# Tuning a nanobody against a DUF2190 family protein

The target belongs to DUF2190, a protein family named for a domain of unknown function, and the sequence here may be just one domain of it.

Target sequence: MPERRITVAKNYVEDGKTIEIVATTSLKSGDLVQVGDMFAVAVTDIAAGSAGTGIAEGVFSIPKLTTEDIAVGKKVYLKDNVVQTDATGSLPYVGVVWAPAANGDETVPVKING

The binder is a nanobody, a single antibody domain with three variable loops, CDR1 to CDR3.

Starting binder: QVQLVESGGGLVQVGGSLRLSCVVSGSGDTAGIMGWYRQAPGKRREMVADILVDGSTNYAGSVKGRFTISRDNAKKTSYLQMNNVKPEDTGVYYCRLLSFSRYWGQGTQVTVSS

This is the structural model for those sequences.
Amino acid sequence: MPERRITVAKNYVEDGKTIEIVATTSLKSGDLVQVGDMFAVAVTDIAAGSAGTGIAEGVFSIPKLTTEDIAVGKKVYLKDNVVQTDATGSLPYVGVVWAPAANGDETVPVKING
Amino acid sequence: QVQLVESGGGLVQVGGSLRLSCVVSGSGDTAGIMGWYRQAPGKRREMVADILVDGSTNYAGSVKGRFTISRDNAKKTSYLQMNNVKPEDTGVYYCRLLSFSRYWGQGTQVTVSS
Repeated sequence: MPERRITVAKNYVEDGKTIEIVATTSLKSGDLVQVGDMFAVAVTDIAAGSAGTGIAEGVFSIPKLTTEDIAVGKKVYLKDNVVQTDATGSLPYVGVVWAPAANGDETVPVKING
Repeated sequence: QVQLVESGGGLVQVGGSLRLSCVVSGSGDTAGIMGWYRQAPGKRREMVADILVDGSTNYAGSVKGRFTISRDNAKKTSYLQMNNVKPEDTGVYYCRLLSFSRYWGQGTQVTVSS
């Protein structure tokens, strides 16, 4: 029988790509969900009070403050269900911008938790 | 889930006034940027005004000084006060919520007559 190789450390648990989320209000697939100090993206629609799967890594198209021009690599923060570069008011950190967005664009690609 | 219902459209005389309302209903989170768009026959849908949760506003140049957008966050309602209306303001007016998902109303007709 072929020898199994250990490809991970002894304290390995999982790849950390997904996390369970519990919807406090109803969620649609693609919604951004805060999990403590980090974010996940809902995989499916999730009824209020139900659990579902959130994706905890990757680049997602996130609604932005429409009047902002945002360059690649800028940090963005969540305010009233859209992201902006201004963190004033201790706003939650969402991630870094993966491609530029212009004034008038409604979304920006964000690498979450980046 | 989240629905937007416009009201207040109709016939208005040149130079007159009309107030549009948009109520956001449903069990989902209603934070986000509220706005009004319009479409005249044979033309593209265009932004008229938007308003942030904090009350900050943005207007299309063609309506600035004549139209006023406002919102009542407790009632989940946005308003478009249309003053000194012109024939070019004729069209279907759509309420919009930009949140994690994008939501549109079904539209309300505004017709400006001389």

The target's site combines strand residues, including Asp31, Leu32, Pro63, Leu78 and Val82, with loop residues such as Leu65, Thr66, Asn81 and Glu106. Numbering runs sequentially along each chain and follows no antibody scheme.

All structures and changes in binding here are predictions, not measurements. Each mutant is compared with the parent sequence, the best design up to that point. Mutations are always in the binder, and target residues are marked as such.

## Ser101Gly

Ser101 in CDR3 hydrogen-bonds to target Asp31. What happens without its side chain?

Predicted affinity increases, and Gly101 joins the parent sequence. Glycine only grazes target Asp31 and Pro63, and binder Asp54 loses its salt bridge to target Lys79. However, neighboring Phe100 gains backbone hydrogen bonds with target Leu32 and Asn81, so glycine's flexibility may let the loop settle more closely.

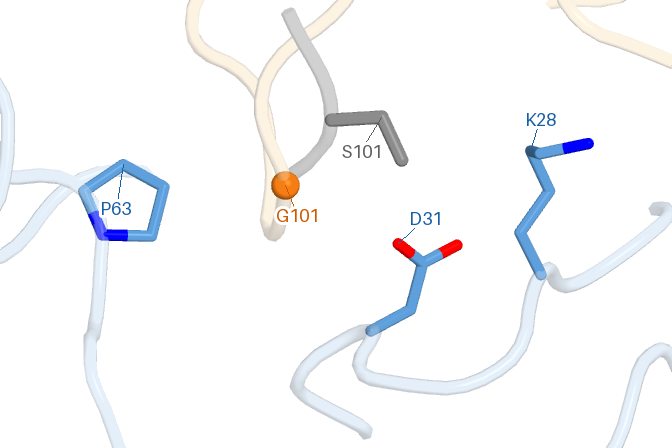
Ser101Gly near target Lys28, Asp31 and Pro63, with the old side chain gray, the new one orange and target residues blue. In every panel, a dashed line is a polar contact in that particular model; only those that persist from model to model count as bonds in the text.

## Ile33Leu

Ile33 in CDR1 packs against target Leu65 and Val82. Can its isomer stand in?

The mutant is predicted to bind far worse, and no reliable pose emerges. Leucine is similarly greasy but branches farther from the backbone, which suggests that shape matters at this hydrophobic patch.

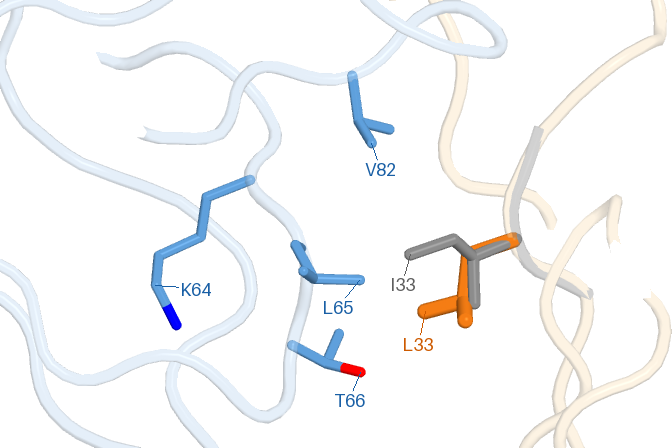
Ile33Leu laid onto the parent's pose, near target Lys64, Leu65, Thr66 and Val82.

## Asp29Phe and Phe100Leu

Asp29 in CDR1 hydrogen-bonds to target Asn81, while Phe100 rests against target Leu32, Leu78 and Asn81. How do these swaps fare together?

Predicted affinity barely moves, and the parent sequence stays. Phe29 finds no lasting contact, but Leu100 keeps the same packing partners and backbone bonds. An aromatic ring seems optional at position 100.

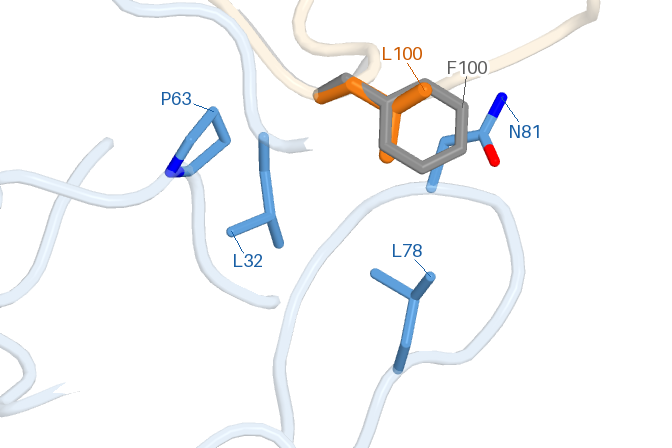
Phe100Leu among target Leu32, Pro63, Leu78 and Asn81.

## Gly28Lys and Arg102Asn

Gly28 in CDR1 brushes target Thr25, and Arg102 in CDR3 forms a salt bridge with target Glu106. What if the first gains a charge and the second loses one?

The pair is expected to hurt badly, leaving no dependable pose. Lysine might restrict CDR1, or short, polar asparagine might offer the target too little. The effects cannot be separated.

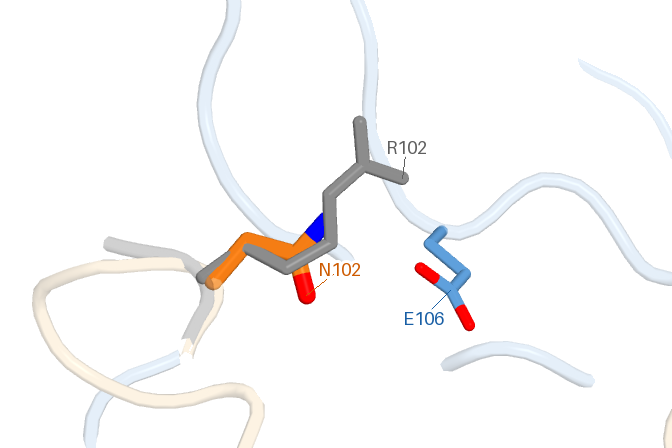
Arg102Asn laid onto the parent's pose, near target Glu106.

## Ser56Arg and Arg102Ile

Ser56 in CDR2 has no stable target contact, while Arg102 still pairs with target Glu106. What do arginine and isoleucine bring?

This mutant is predicted to bind better, and both mutations carry forward. Arg56 makes no lasting contact either. Ile102 packs against target Thr107, and its backbone hydrogen-bonds to target Lys28. Nonpolar packing may outweigh the lost salt bridge, though neither mutation is tested alone.

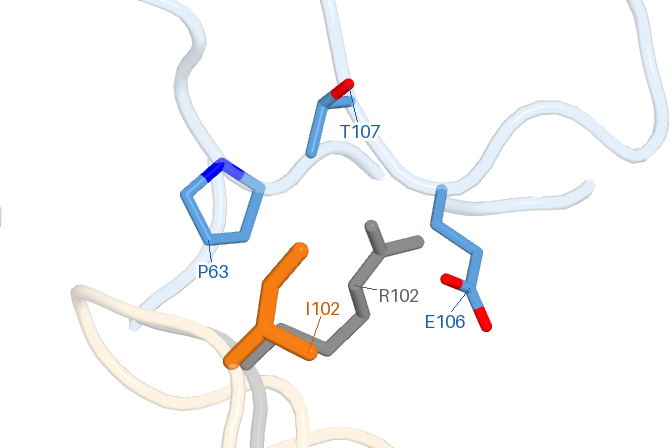
Arg102Ile beside target Pro63, Glu106 and Thr107.

## Ala31Glu and Asp50Asn

In the current parent, Ala31 in CDR1 hydrogen-bonds through its backbone to target Asn81, and Asp50 in CDR2 bonds to target Thr66. Does relocating a negative charge matter?

Predicted affinity decreases sharply, and the nanobody adopts a different pose. Glu31 has no steady partner, while Asn50 meets target Ala102 and the backbone of target Asn103. Either mutation may have unsettled the original arrangement.

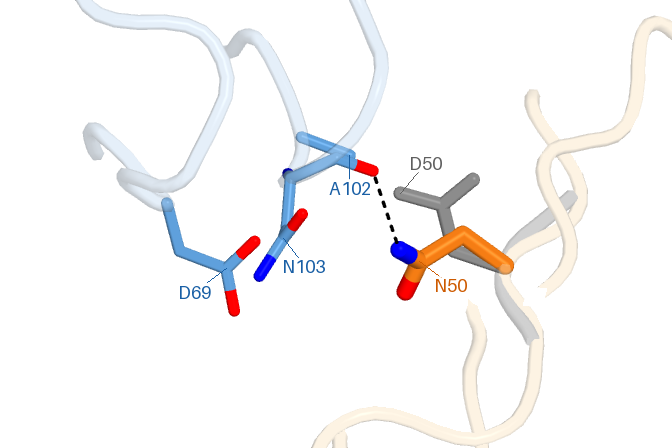
Asp50Asn with the old binder laid onto the new pose, near target Asp69, Ala102 and Asn103.

## Gly32Arg and Tyr103Leu

Gly32 in CDR1 lightly touches target Asp80 and Asn81. Tyr103 in CDR3 packs on target Lys28 and hydrogen-bonds to target Asp31. How do arginine and leucine compare?

Much worse binding is predicted, with no convincing pose. Arginine may be too bulky for glycine's place, and leucine lacks tyrosine's hydrogen-bonding hydroxyl. Either could be responsible.

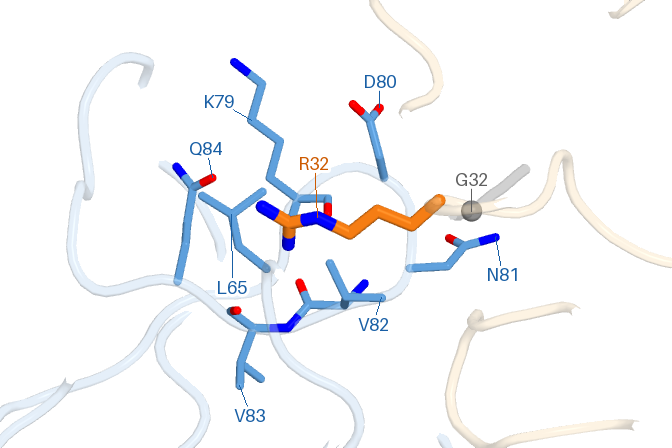
Gly32Arg laid onto the parent's pose, near target Leu65 and the stretch from Lys79 to Gln84.

## Asn58Thr and Ser99Asp

Asn58 in CDR2 grazes target Thr67, and Ser99 in CDR3 hydrogen-bonds to target Asn81. What comes of exchanging these small polar residues for others?

The exchange is expected to help, and both mutations enter the parent sequence. Thr58 remains a glancing contact, while Asp99 keeps the bond to target Asn81 and also packs against it. Binder Thr30 gains a backbone bond to that same asparagine, and Ile33 and Asp50 now pack on target Thr66. The benefit may come from this closer overall fit, with the credit unresolved.

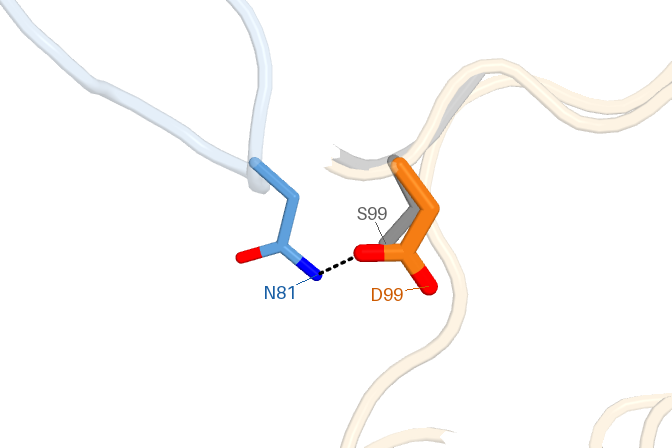
Ser99Asp beside target Asn81.

## Thr58Leu

Thr58 only skims target Thr67. What does a larger, greasier residue do here?

Predicted affinity falls steeply, and no trustworthy pose remains. So faint a contact does not explain the loss, though leucine might disturb the nanobody's own local structure.

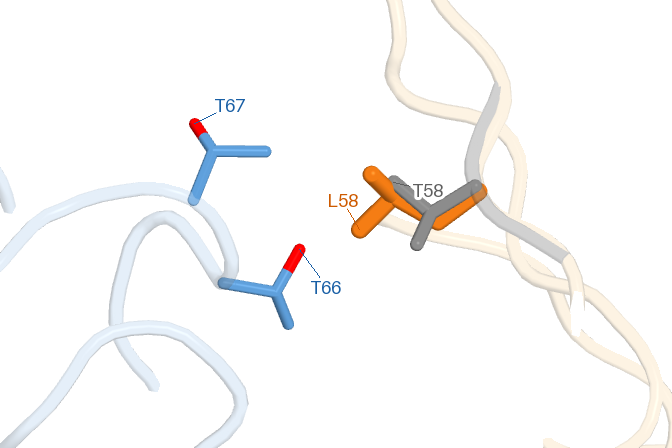
Thr58Leu laid onto the parent's pose, near target Thr66 and Thr67.

## Ser27Val and Phe100Ile

Ser27 in CDR1 now just brushes target Thr25. Phe100 packs on target Leu32, Leu78 and Asn81, with backbone bonds to Leu32 and Asn81. Do branched side chains suit these positions?

The mutant is predicted to bind much worse. Val27 has no stable contact. Ile100 still packs, adding target Asp31, but loses the backbone bond to target Leu32. Binder Thr30 also lets go of target Asn81, and Leu98 of target Pro63. Branching beside the backbone may distort CDR3, although Val27 could contribute.

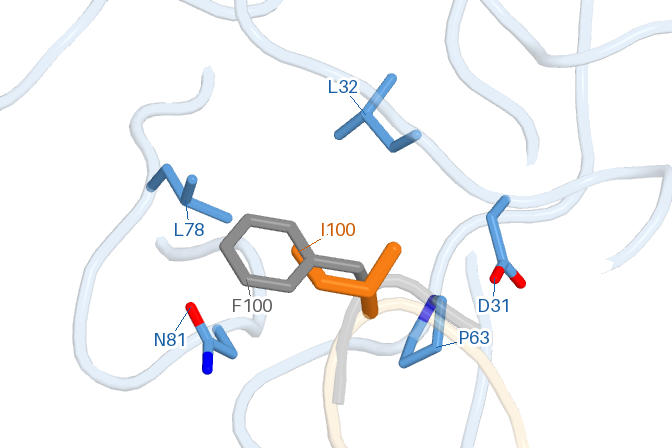
Phe100Ile among target Asp31, Leu32, Pro63, Leu78 and Asn81.

## Ile33Glu

Ile33 now lies against target Leu65, Thr66 and Val82. How does a charged residue fare there?

This mutation is expected to hurt greatly. Glu33 hydrogen-bonds to and packs on target Thr66 but leaves target Leu65 and Val82, and binder Asp50 loses its hold on that threonine. The new bond apparently cannot replace isoleucine's hydrophobic fit.

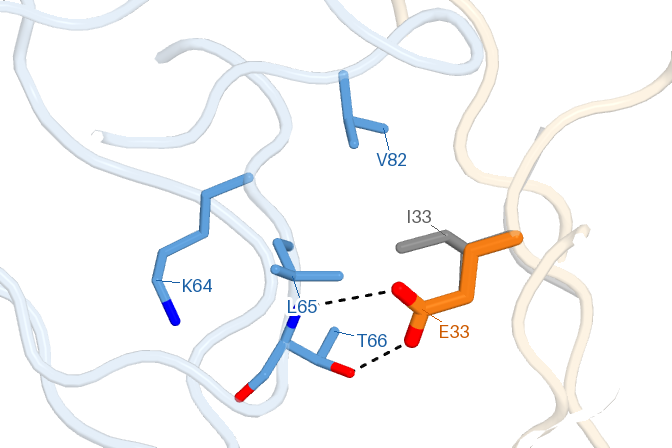
Ile33Glu near target Lys64, Leu65, Thr66 and Val82.

## Phe100His

Phe100 sits against target Leu32, Leu78 and Asn81. Can a smaller, more polar ring do the job?

Predicted affinity is about the same, and the parent keeps phenylalanine. His100 no longer packs on target Leu78 but retains the packing and backbone bonds with target Leu32 and Asn81. Those bonds may matter more than the exact side chain.

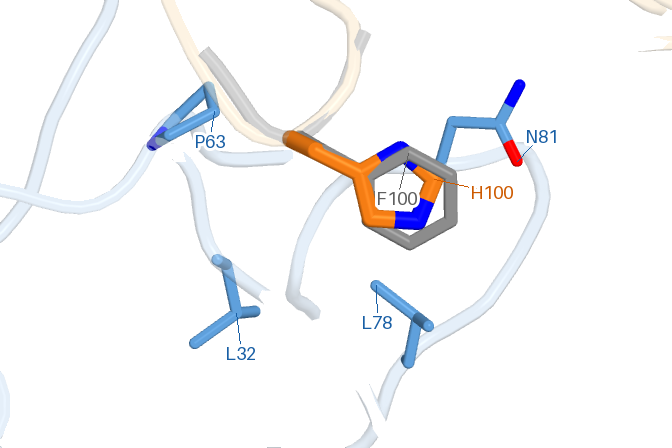
Phe100His among target Leu32, Pro63, Leu78 and Asn81.

## Leu98Ile

Leu98 in CDR3 packs on target Pro63 and Glu106. Does moving its branch point make a difference?

Predicted affinity decreases substantially. Ile98 keeps both partners and even reaches target Val82, but binder Ile33 and Asp50 stop packing on target Thr66. The altered shape may nudge the neighboring loops out of position.

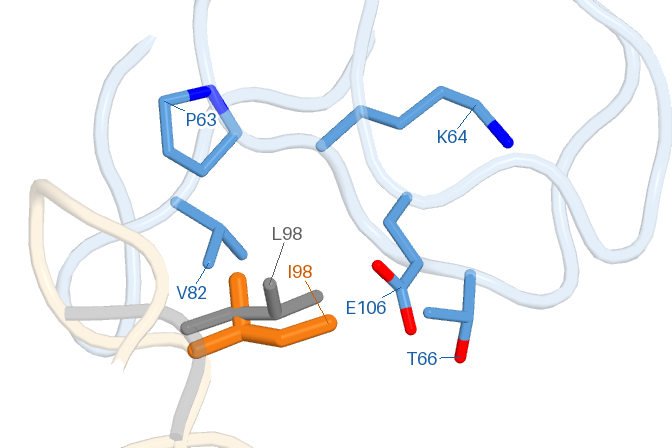
Leu98Ile among target Pro63, Lys64, Thr66, Val82 and Glu106.

## Leu52Phe and Phe100Ser

Leu52 in CDR2 rests on target Leu65, and Phe100 on target Leu32, Leu78 and Asn81. What if one grows while the other shrinks?

The result is far worse predicted binding and no settled pose. Phe52 may crowd the target, or Ser100 may be too small to pack, but this pair cannot tell us which.

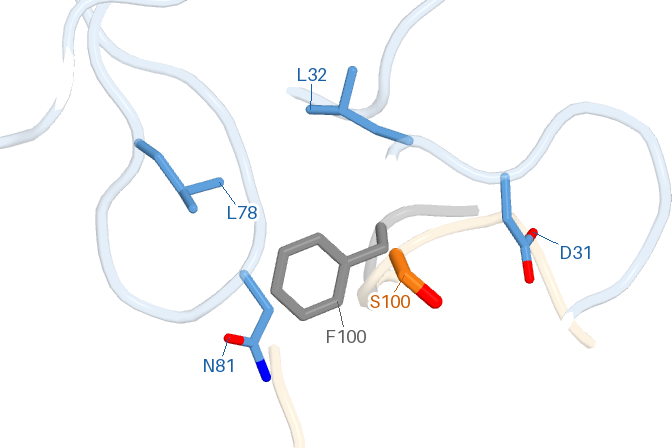
Phe100Ser laid onto the parent's pose, near target Asp31, Leu32, Leu78 and Asn81.

## Asp99Tyr

Asp99 both hydrogen-bonds to and packs against target Asn81. What does an aromatic ring offer?

The mutant is predicted to bind worse. Tyr99 keeps the packing but loses the hydrogen bond, and binder Thr30's backbone bond to target Asn81 goes too. A short polar side chain seems better placed to engage this amide.

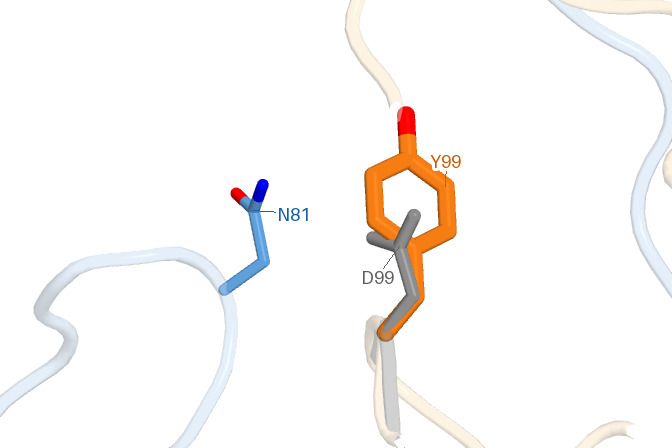
Asp99Tyr beside target Asn81.

## Ile102Ser

Ile102 packs against target Thr107. How does a small polar residue compare?

A large drop in affinity is predicted, with no reliable pose. Serine, like asparagine earlier, has little nonpolar surface, whereas isoleucine and arginine's long stem have more. That surface may be what the position needs.

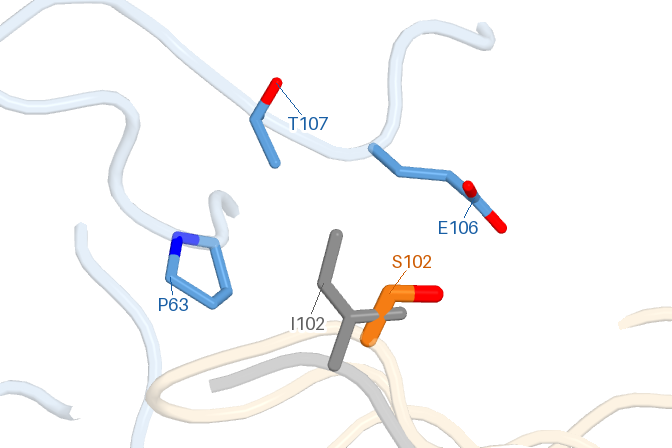
Ile102Ser laid onto the parent's pose, near target Pro63, Glu106 and Thr107.

## Arg96Tyr

Arg96 in CDR3 packs on target Glu106 and forms a salt bridge with it. Can tyrosine take over?

The swap is expected to hurt severely, and the pose becomes uncertain. Tyrosine removes the binder's remaining salt bridge to this glutamate, which probably leaves its negative charge poorly matched.

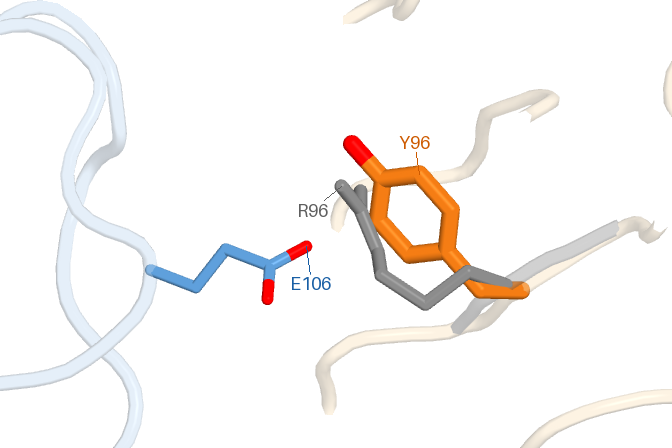
Arg96Tyr laid onto the parent's pose, near target Glu106.

## Thr58Met and Asp99Trp

Thr58 grazes target Thr67, while Asp99 bonds to target Asn81. What does more bulk at both positions do?

Predicted affinity decreases markedly. Met58 packs on target Thr67, Trp99 packs on target Thr25 and Asn81, and binder Ala31 gains a backbone bond to that asparagine. Yet positions 99 and 30 lose their hydrogen bonds to it, and Asp50 stops packing on target Thr66. Added bulk apparently cannot cover these losses, though either mutation may be responsible.

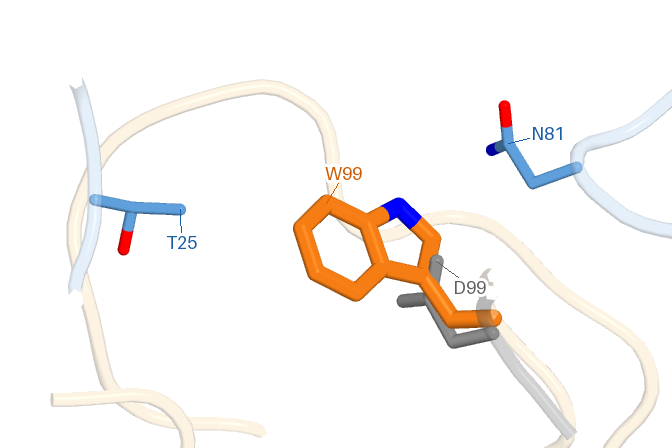
Asp99Trp beside target Thr25 and Asn81.

## What this target wants

The best design carries Ser56Arg, Asn58Thr, Ser99Asp, Ser101Gly and Arg102Ile. It is predicted to bind far better than the starting nanobody, with a confidently modelled interface.

Final binder: QVQLVESGGGLVQVGGSLRLSCVVSGSGDTAGIMGWYRQAPGKRREMVADILVDGRTTYAGSVKGRFTISRDNAKKTSYLQMNNVKPEDTGVYYCRLLDFGIYWGQGTQVTVSS

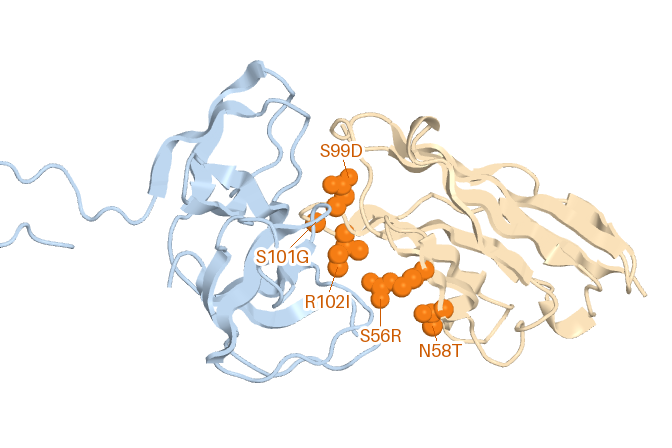
The final complex, with the target pale blue, the binder pale orange and side chains that differ from the start as orange spheres.

The predictions favor an interface carried largely by CDR3. They favor Arg96 opposite target Glu106, leucine at 98 against target Pro63, a short hydrogen-bonding residue at 99 for target Asn81, flexible glycine at 101, and nonpolar bulk at 102 against target Thr107. Position 100 accepts phenylalanine, histidine and, in a paired change, leucine, all of which preserve the backbone bonds to target Leu32 and Asn81.

Elsewhere, they favor isoleucine at 33 against target Leu65 and Val82. Binder Tyr37, Asp50, Leu52 and Tyr103 support the modelled interface, although none is tested alone.

The predictions argue against swapping leucine and isoleucine at 33 or 98, a negative charge at 33, losing the positive charge at 96, large aromatics at 99, small polar residues at 102 and bulky hydrophobic ones at 58. A new contact seems to offer little here if it displaces the existing fit around target Thr66 and Asn81.